Q: The target is a metal-binding protein from Rhodobacterales: MRPEKGDAVISVCANCEGGVALYEALGALVGDEPLRLVPCMNACAQGGALAIREPGREAYLFGGVSAAMAPDLVTFLRLYRAAPKGRIEDARPMGALRHCLIGRIPA

The starting antibody Fv, numbered sequentially along each chain, is: VH: QVQLVQSGAEVKKPGASVKVSCKASGYTFTSYFMHWVRQAPGQGLEWMGEIFPSDGDTNYNEKFKSRVTMTRDTSTSTVYMELSSLRSEDTAVYYCARESPRIGLTLWGQGTTVTVSS VL: DIQMTQSPSSLSASVGDRVTITCRASQGIYKFLAWYQQKPGKAPKLLIYSASKLHTGVPSRFSGSGSGTDFTFTISSLQPEDIATYYCQQYFITVWTFGQGTKLEIK

Computed backbone of the complex, before any changes:
């Protein structure tokens, strides 16, 4: 089995402006992570929306995410996997992405 | 050996339920979406829904949503699809298939024939 | 739901012929289209994903092209073992949908 594969599911809004571009940029950087396009429900106002969830960890919702931020999302994933229950205490390594957080949902 | 092995053929009467199993081996069961696709005799393929085995989250085709339940047992690496209130048009081969992210349905079970007749 | 319409529903061709099957989506799906081969009594087999990328182990006589709504699948030189039904499938967003299939026979 691949030792770095986690159970995180990354959902990118298919209908948001820039969502497919974000999905493709992120897909070029992640391995076998479940990266999914999903119908947008309510989070398209400023561009790309995405959610990250994993059982037993906090879920994160971001909005206004551009394809150029795909490396910052990879940094997020490393911090998320390392953090107890996925709770990231220091968001500075995520650069501009840290300003795109809409919410966290406790595990 | 990476494979999906499904339970055997079923014959049911209208109004009954059927539960088909799909046992996975040779890979990390919880890390990949599992899908169910059916095919009526002489007909095409029809996507029924998906389950993420890590948390059991499901997404169903609206056509089946009121009658289908997909579950999993992580201790046996097995997914299940249960279809209730069976009708003759539910006669089909039911496949489980594992998704390879960004590629598609790359690993398929052998199929399970369900026949619904009076 | 995104409707996928294949053409033709069936065709008959000789060994060595170039075979072309088309698939039209009812709305734009970018390049999120796959082609499957199914032989009688067997599960489907993925041949092509992302409209044009060959899955591992698929012979190079198979190819795909297109984006948006119009897609084409080609067998450059038909072989006897290519007798099958071929399905296109969109995987842009759930509900995932298949074309009705194209039954290919050899004269």
């Amino acid at each position: 089995m691949r030792p770095e594969k986690g159970d995180a599911v990354i959902s990118v809004c298919a209908n948001c402006e820039g969502g497919v571009a974000l999905y493709e940029a992120l897909g070029a950087l992640v391995g076998d992570e479940p990266l999914r396009l999903v119908p947008c429900m309510n989070a398209c106002a400023q561009g790309g929306a995405l959610a990250i969830r994993e059982p037993g960890r906090e879920a994160y919702l971001f909005g206004g995410v551009s394809a150029a931020m795909a490396p910052d999302l990879v940094t997020f994933l490393r911090l998320y996997r390392a953090a107890p229950k996925g709770r990231i205490e220091d968001a500075r390594p995520m650069g501009a992405l840290r300003h795109c957080l809409i919410g966290r949902i406790p595990a | 050996q990476v494979q999906l092995v499904q339970s055997g053929a079923e014959v049911k009467k209208p109004g009954a339920s059927v539960k088909v199993s799909c046992k996975a081996s040779g890979y990390t069961f919880t890390s990949y979406f599992m899908h169910w696709v059916r095919q009526a005799p002489g007909q095409g393929l029809e996507w029924m829904g998906e389950i993420f085995p890590s948390d059991g989250d499901t997404n169903y085709n609206e056509k089946f949503k009121s009658r289908v339940t997909m579950t999993r047992d992580t201790s046996t690496s097995t997914v299940y699809m249960e279809l209730s209130s069976l009708r003759s048009e539910d006669t089909a081969v039911y496949y489980c298939a594992r998704e390879s992210p960004r590629i598609g349905l790359t690993l398929w079970g052998q199929g399970t024939t369900v026949t619904v007749s009076s | 739901d995104i409707q996928m319409t294949q053409s033709p529903s069936s065709l008959s061709a000789s060994v060595g012929d170039r075979v072309t099957i088309t698939c039209r989506a009812s709305q734009g799906i970018y390049k999120f289209l796959a082609w499957y081969q199914q032989k009688p009594g067997k599960a489907p087999k993925l041949l092509i994903y992302s409209a044009s990328k060959l899955h591992t182990g698929v012979p190079s006589r198979f190819s795909g092209s297109g984006s948006g709504t119009d897609f084409t699948f080609t067998i450059s030189s038909l072989q006897p073992e290519d007798i099958a039904t071929y399905y296109c499938q969109q995987y842009f967003i759930t509900v995932w949908t298949f074309g009705q299939g194209t039954k290919l026979e050899i004269k």

A: All structures and outcomes here are computed predictions, with no experimental check behind them.

Q: How does heavy-chain p.Tyr27Phe, in CDR-H1, fare?

A: The calculation is indifferent to it. Neither ring makes a lasting contact with the target, so the hydroxyl seems to matter little. The starting design remains the running best.

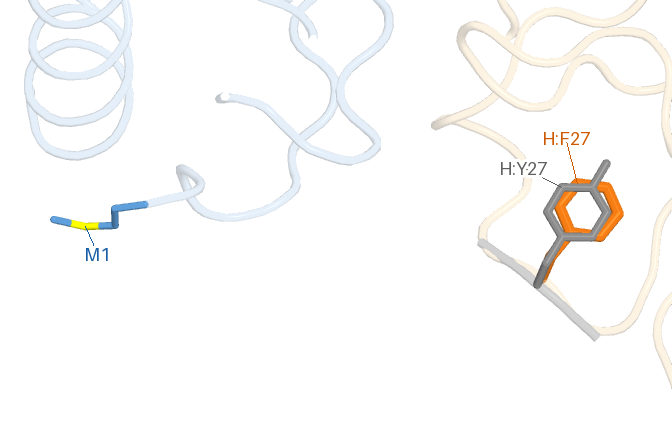
Heavy-chain p.Tyr27Phe is shown with target Met1, the old side chain in gray, the new one in orange and the target in blue. Here and below, any dashes link polar atoms that lie close in one sampled model; a bond that most other predictions lack is treated as absent in the text.

Q: What about light-chain p.Phe32Tyr + p.Ile93Thr?

A: This mutant is favored and becomes the running best. In CDR-L1, Tyr32 keeps phenylalanine's packing against target Val20, Tyr23 and Leu37, and adds contact and a hydrogen bond with target Glu24. In CDR-L3, Ile93 only grazes target Ala14 and Val38, whereas Thr93 rests against Pro39. The new hydrogen bond plausibly helps, but neither change is tested alone.

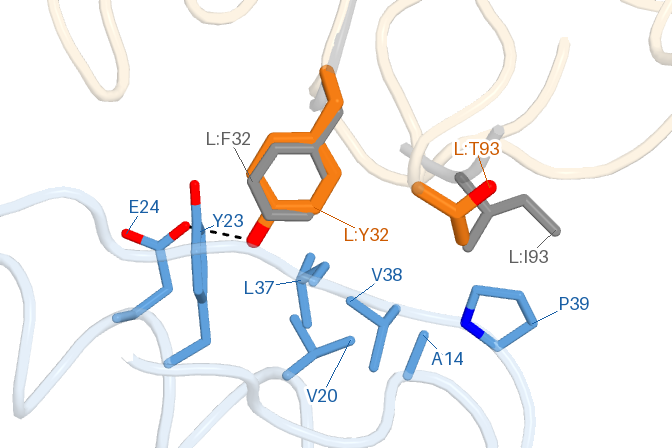
Light-chain p.Phe32Tyr + p.Ile93Thr is shown with target Ala14, Val20, Tyr23, Glu24, Leu37 and Pro39.

Q: And heavy-chain p.Pro101Ser, in CDR-H3?

A: The calculation favors it, so it joins the running best. Proline lies against target Asp32 and Glu33, while serine hydrogen-bonds to the backbone of target Glu33 and Leu35. This stretch of backbone probably suits a small polar partner that, unlike proline, can donate hydrogen bonds.

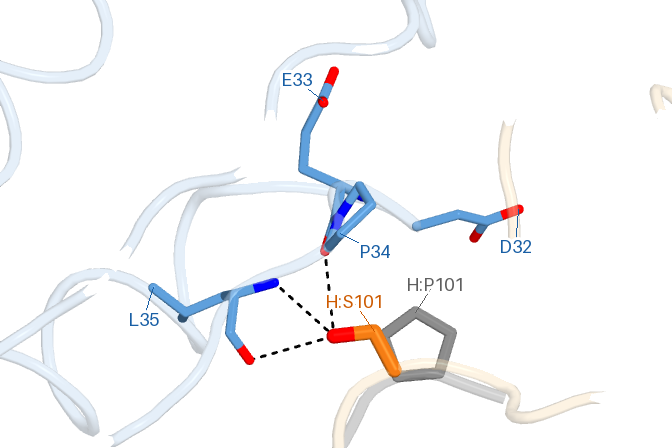
Heavy-chain p.Pro101Ser is shown with target Asp32, Glu33, Pro34 and Leu35.

Q: What comes of heavy-chain p.Tyr32His + light-chain p.Phe92Glu?

A: It is strongly disfavored. In the running best, heavy-chain Tyr32 touches target Lys5 and hydrogen-bonds to Asp32, and light-chain Phe92 covers target Ala14 and Leu37. The mutant cannot be placed reliably, so its contacts are unknown. A charge on that nonpolar patch may be costly, though histidine could share the blame.

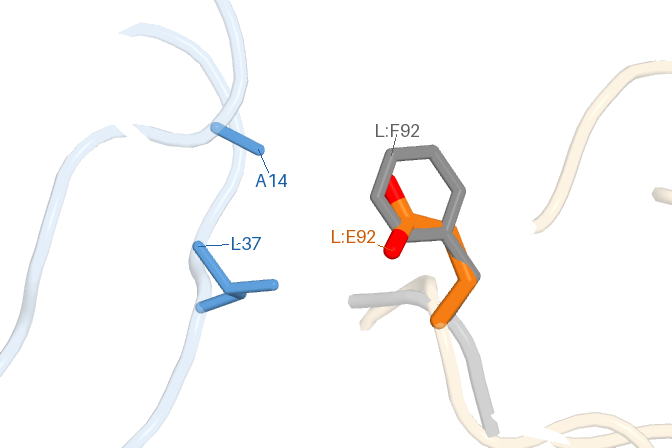
Light-chain p.Phe92Glu is overlaid on the earlier design's pose, with target Ala14 and Leu37.

Q: How about light-chain p.Thr93Asp?

A: The calculation disfavors it heavily. In the running best, Thr93 just brushes target Ala14, Leu37 and Pro39, and aspartate holds no steady contact. So small a loss does not explain the result, although a carboxylate may be poorly suited to these nonpolar neighbors.

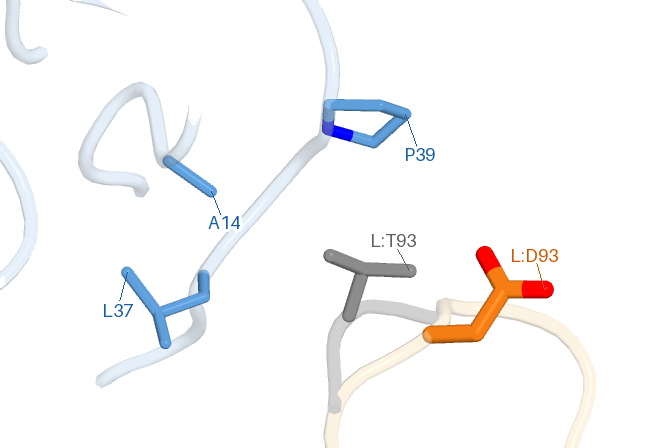
Light-chain p.Thr93Asp is shown with target Ala14, Leu37 and Pro39.

Q: What does heavy-chain p.Glu50Tyr + p.Arg102Leu do?

A: It is disfavored by a wide margin. Glu50, in CDR-H2, forms a salt bridge with target Arg36. Arg102, in CDR-H3, lies against target Tyr23, Gly27 and Leu35 and hydrogen-bonds to the backbone of Gly27, Gly31 and Glu33. No dependable pose emerges for the mutant, but tyrosine lacks the charge for that bridge, and leucine's side chain cannot hydrogen-bond.

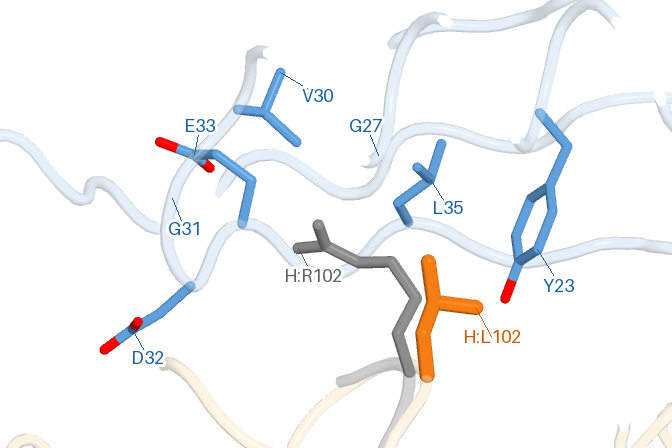
Heavy-chain p.Arg102Leu is overlaid on the earlier design's pose, with target Tyr23, Gly27, Gly31, Glu33 and Leu35.

Q: And heavy-chain p.Tyr32Arg + p.Ser54Gln?

A: This pair is disfavored. Arg32 gains a salt bridge with target Asp32 but gives up tyrosine's packing against Lys5. In CDR-H2, Gln54 keeps serine's contact with target Pro55 and loses the one with Asp7. Heavy-chain Thr30 and Ser31 also lose their hydrogen bonds to Asp7, and these losses appear to outweigh the new bridge.

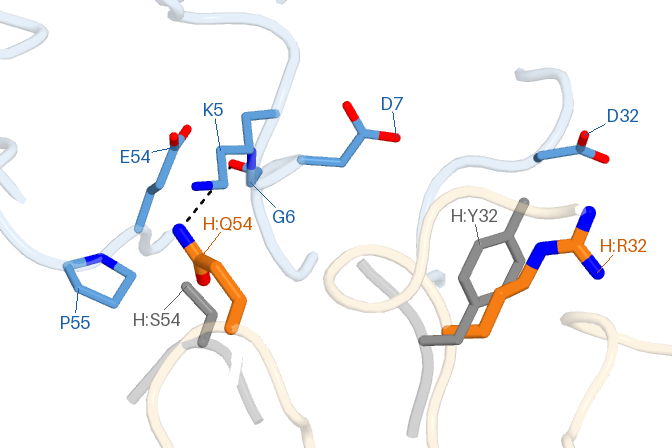
Heavy-chain p.Tyr32Arg + p.Ser54Gln is shown with target Lys5, Asp7, Asp32 and Pro55.

Q: Where does heavy-chain p.Phe33Tyr, in CDR-H1, land?

A: It comes out about level and is not carried forward. Phenylalanine sits against target Val9 and Arg36. Tyrosine sits against Pro34 and Arg36 and hydrogen-bonds to the latter, apparently an even trade.

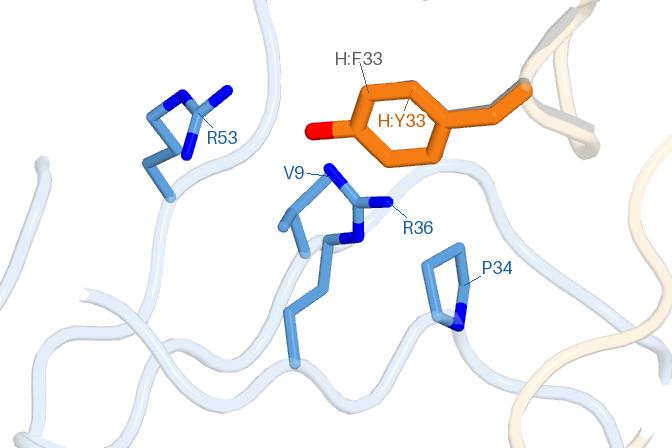
Heavy-chain p.Phe33Tyr is shown with target Val9, Pro34, Arg36 and Arg53.

Q: And heavy-chain p.Phe33Arg, at the same position?

A: The calculation strongly disfavors it, and its position on the target is uncertain. The change removes the ring that meets target Val9 and Arg36 and would bring a positive charge near Arg36. With phenylalanine and tyrosine faring alike, this site seems to prefer an aromatic ring.

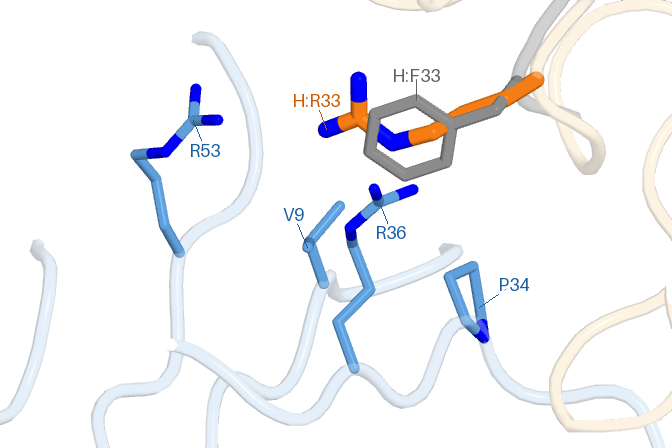
Heavy-chain p.Phe33Arg is shown with target Val9, Pro34, Arg36 and Arg53.

Q: What about heavy-chain p.Asp55Tyr + light-chain p.Phe92Ser?

A: That mutant is sharply disfavored, with no trustworthy pose. Heavy-chain Asp55, in CDR-H2, touches target Pro55 and makes a salt bridge with Arg53 that tyrosine cannot form. Serine is probably too small to cover target Ala14 and Leu37 as light-chain Phe92 does. Either loss, or both, could be responsible.

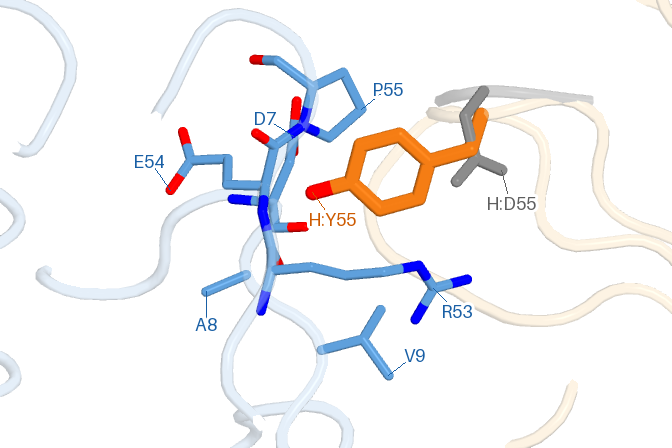
Heavy-chain p.Asp55Tyr is overlaid on the earlier design's pose, with target Asp7, Val9, Arg53 and Pro55.

Q: How does heavy-chain p.Ser31Asp + p.Tyr32Trp do?

A: The calculation disfavors it. Ser31 touches target Lys5 and hydrogen-bonds to Asp7, whereas Asp31 sets a negative charge beside Asp7, likely repelling it. Trp32 keeps neither of tyrosine's contacts with target Lys5 and Asp32. Heavy-chain Phe33 gains packing against target Pro34, seemingly too little to compensate.

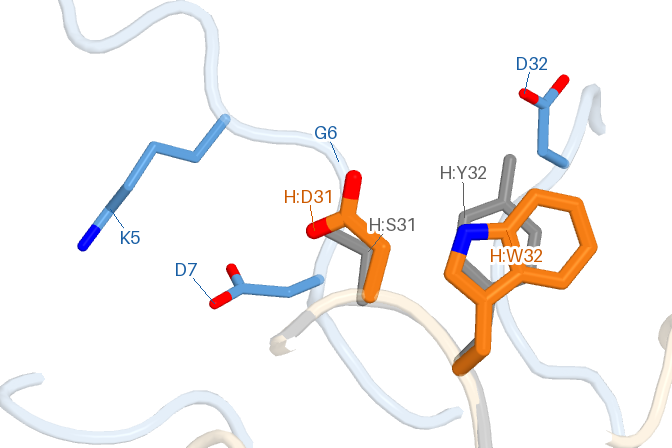
Heavy-chain p.Ser31Asp + p.Tyr32Trp is shown with target Lys5, Gly6, Asp7 and Asp32.

Q: And heavy-chain p.Glu50His + p.Arg102Leu?

A: It is heavily disfavored and cannot be positioned with confidence. Mostly neutral histidine is a poor substitute for glutamate opposite target Arg36, and leucine cannot reproduce arginine's hydrogen bonds to the target backbone. Both mutants with Leu102 also replace Glu50, so the two positions' effects cannot be separated.

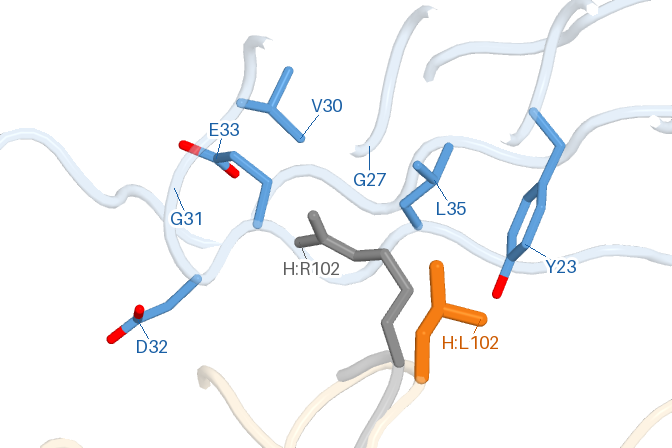
Heavy-chain p.Arg102Leu is overlaid on the earlier design's pose, with target Tyr23, Gly27, Gly31, Glu33 and Leu35.

Q: What happens with heavy-chain p.His35Tyr + p.Asp55Thr?

A: The calculation disfavors it by a large margin. Position 35, in CDR-H1, only skims target Arg36 with either side chain. Thr55 still touches target Pro55 but loses the salt bridge to Arg53. Elsewhere, heavy-chain Glu99 loses its bridge to target Arg36, Thr30 its hydrogen bond to Asp7, and Ser31 its contact with Lys5. The lost charge or the bulkier ring may unsettle the surrounding interface.

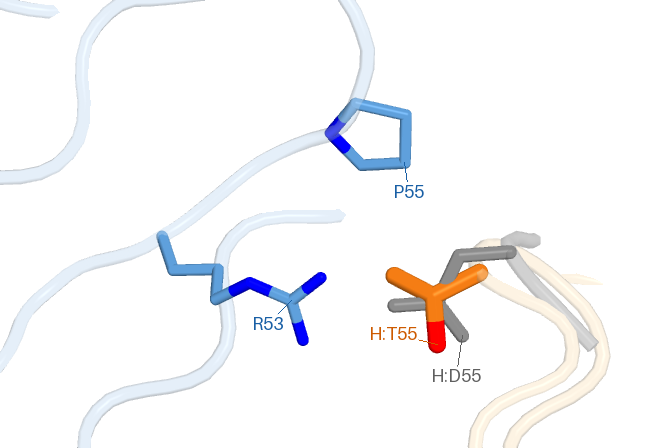
Heavy-chain p.Asp55Thr is shown with target Arg53 and Pro55.

Q: What of heavy-chain p.Glu99Asp, in CDR-H3?

A: It is disfavored. Glutamate forms a salt bridge with target Arg36, while aspartate, one methylene shorter, has no stable target contact. Heavy-chain Thr30 also loses its hydrogen bond to target Asp7. Reach appears to matter here as well as charge.

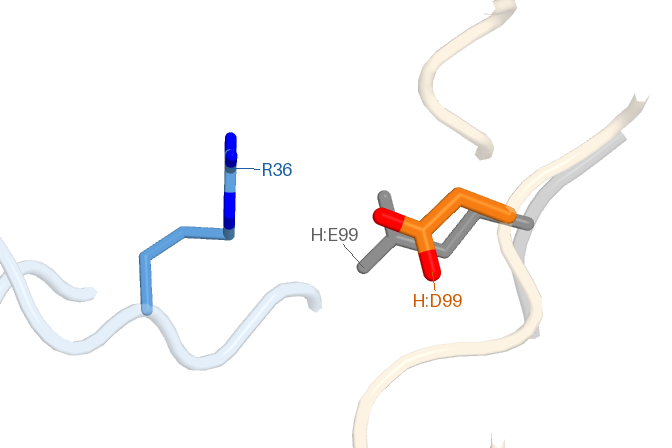
Heavy-chain p.Glu99Asp is shown with target Arg36.

Q: And heavy-chain p.Ser101Lys + light-chain p.Tyr32Phe?

A: This mutant is strongly disfavored. Heavy-chain Lys101 trades serine's hydrogen bonds to the target backbone at Glu33 and Leu35 for one at Asp32, and leans on Asp32 and Pro34. Light-chain Phe32 retains target Val20, Tyr23 and Leu37 but loses Glu24. Heavy-chain Thr30 also lets go of target Asp7, and heavy-chain Ser31 and Tyr32 of Lys5. Both changes remove hydrogen bonds gained earlier, so both may contribute.

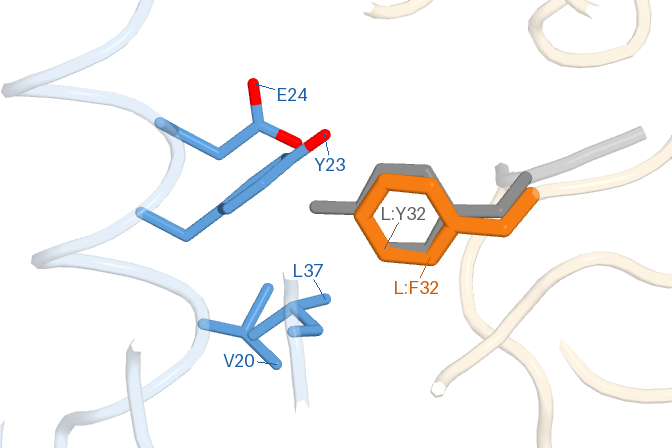
Light-chain p.Tyr32Phe is shown with target Val20, Tyr23, Glu24 and Leu37.

Q: Which design is best overall?

A: It carries heavy-chain p.Pro101Ser and light-chain p.Phe32Tyr + p.Ile93Thr. The calculation strongly favors it over the start, with moderate confidence in its predicted interface. Its sequence is: VH: QVQLVQSGAEVKKPGASVKVSCKASGYTFTSYFMHWVRQAPGQGLEWMGEIFPSDGDTNYNEKFKSRVTMTRDTSTSTVYMELSSLRSEDTAVYYCARESSRIGLTLWGQGTTVTVSS VL: DIQMTQSPSSLSASVGDRVTITCRASQGIYKYLAWYQQKPGKAPKLLIYSASKLHTGVPSRFSGSGSGTDFTFTISSLQPEDIATYYCQQYFTTVWTFGQGTKLEIK

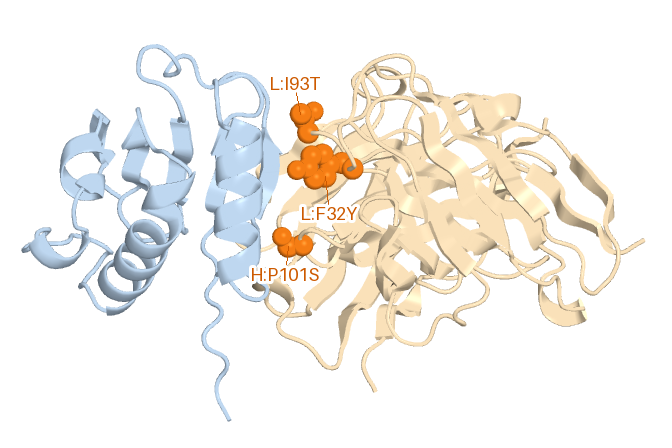
The final complex shows the target in pale blue and the binder in pale orange, with side chains that differ from the start as orange spheres.

Q: What does this target want from a binder?

A: The predictions favor acidic side chains facing its arginines: heavy-chain Glu50 and Glu99 at target Arg36, and heavy-chain Asp55 and Asp57 at Arg53. They favor small hydroxyl residues at heavy-chain 30, 31 and 54 around target Asp7, and heavy-chain Ser101 and Arg102 as partners for the target backbone.

Aromatic rings supply much of the modelled packing. Heavy-chain Tyr32 meets target Lys5, heavy-chain Phe52 covers Val9 and Pro34, and heavy-chain 33 takes phenylalanine or tyrosine against Arg36. Light-chain Tyr32 and Phe92 cover the patch around target Leu37, with the tyrosine also reaching Glu24.

Single changes argue against arginine at heavy-chain 33, the shorter acid at heavy-chain 99 and aspartate at light-chain 93. Less certainly, because the evidence comes from paired changes, the predictions disfavor an acid beside target Asp7, a polar residue at light-chain 92, and removing the charges at heavy-chain 50, 55 or 102.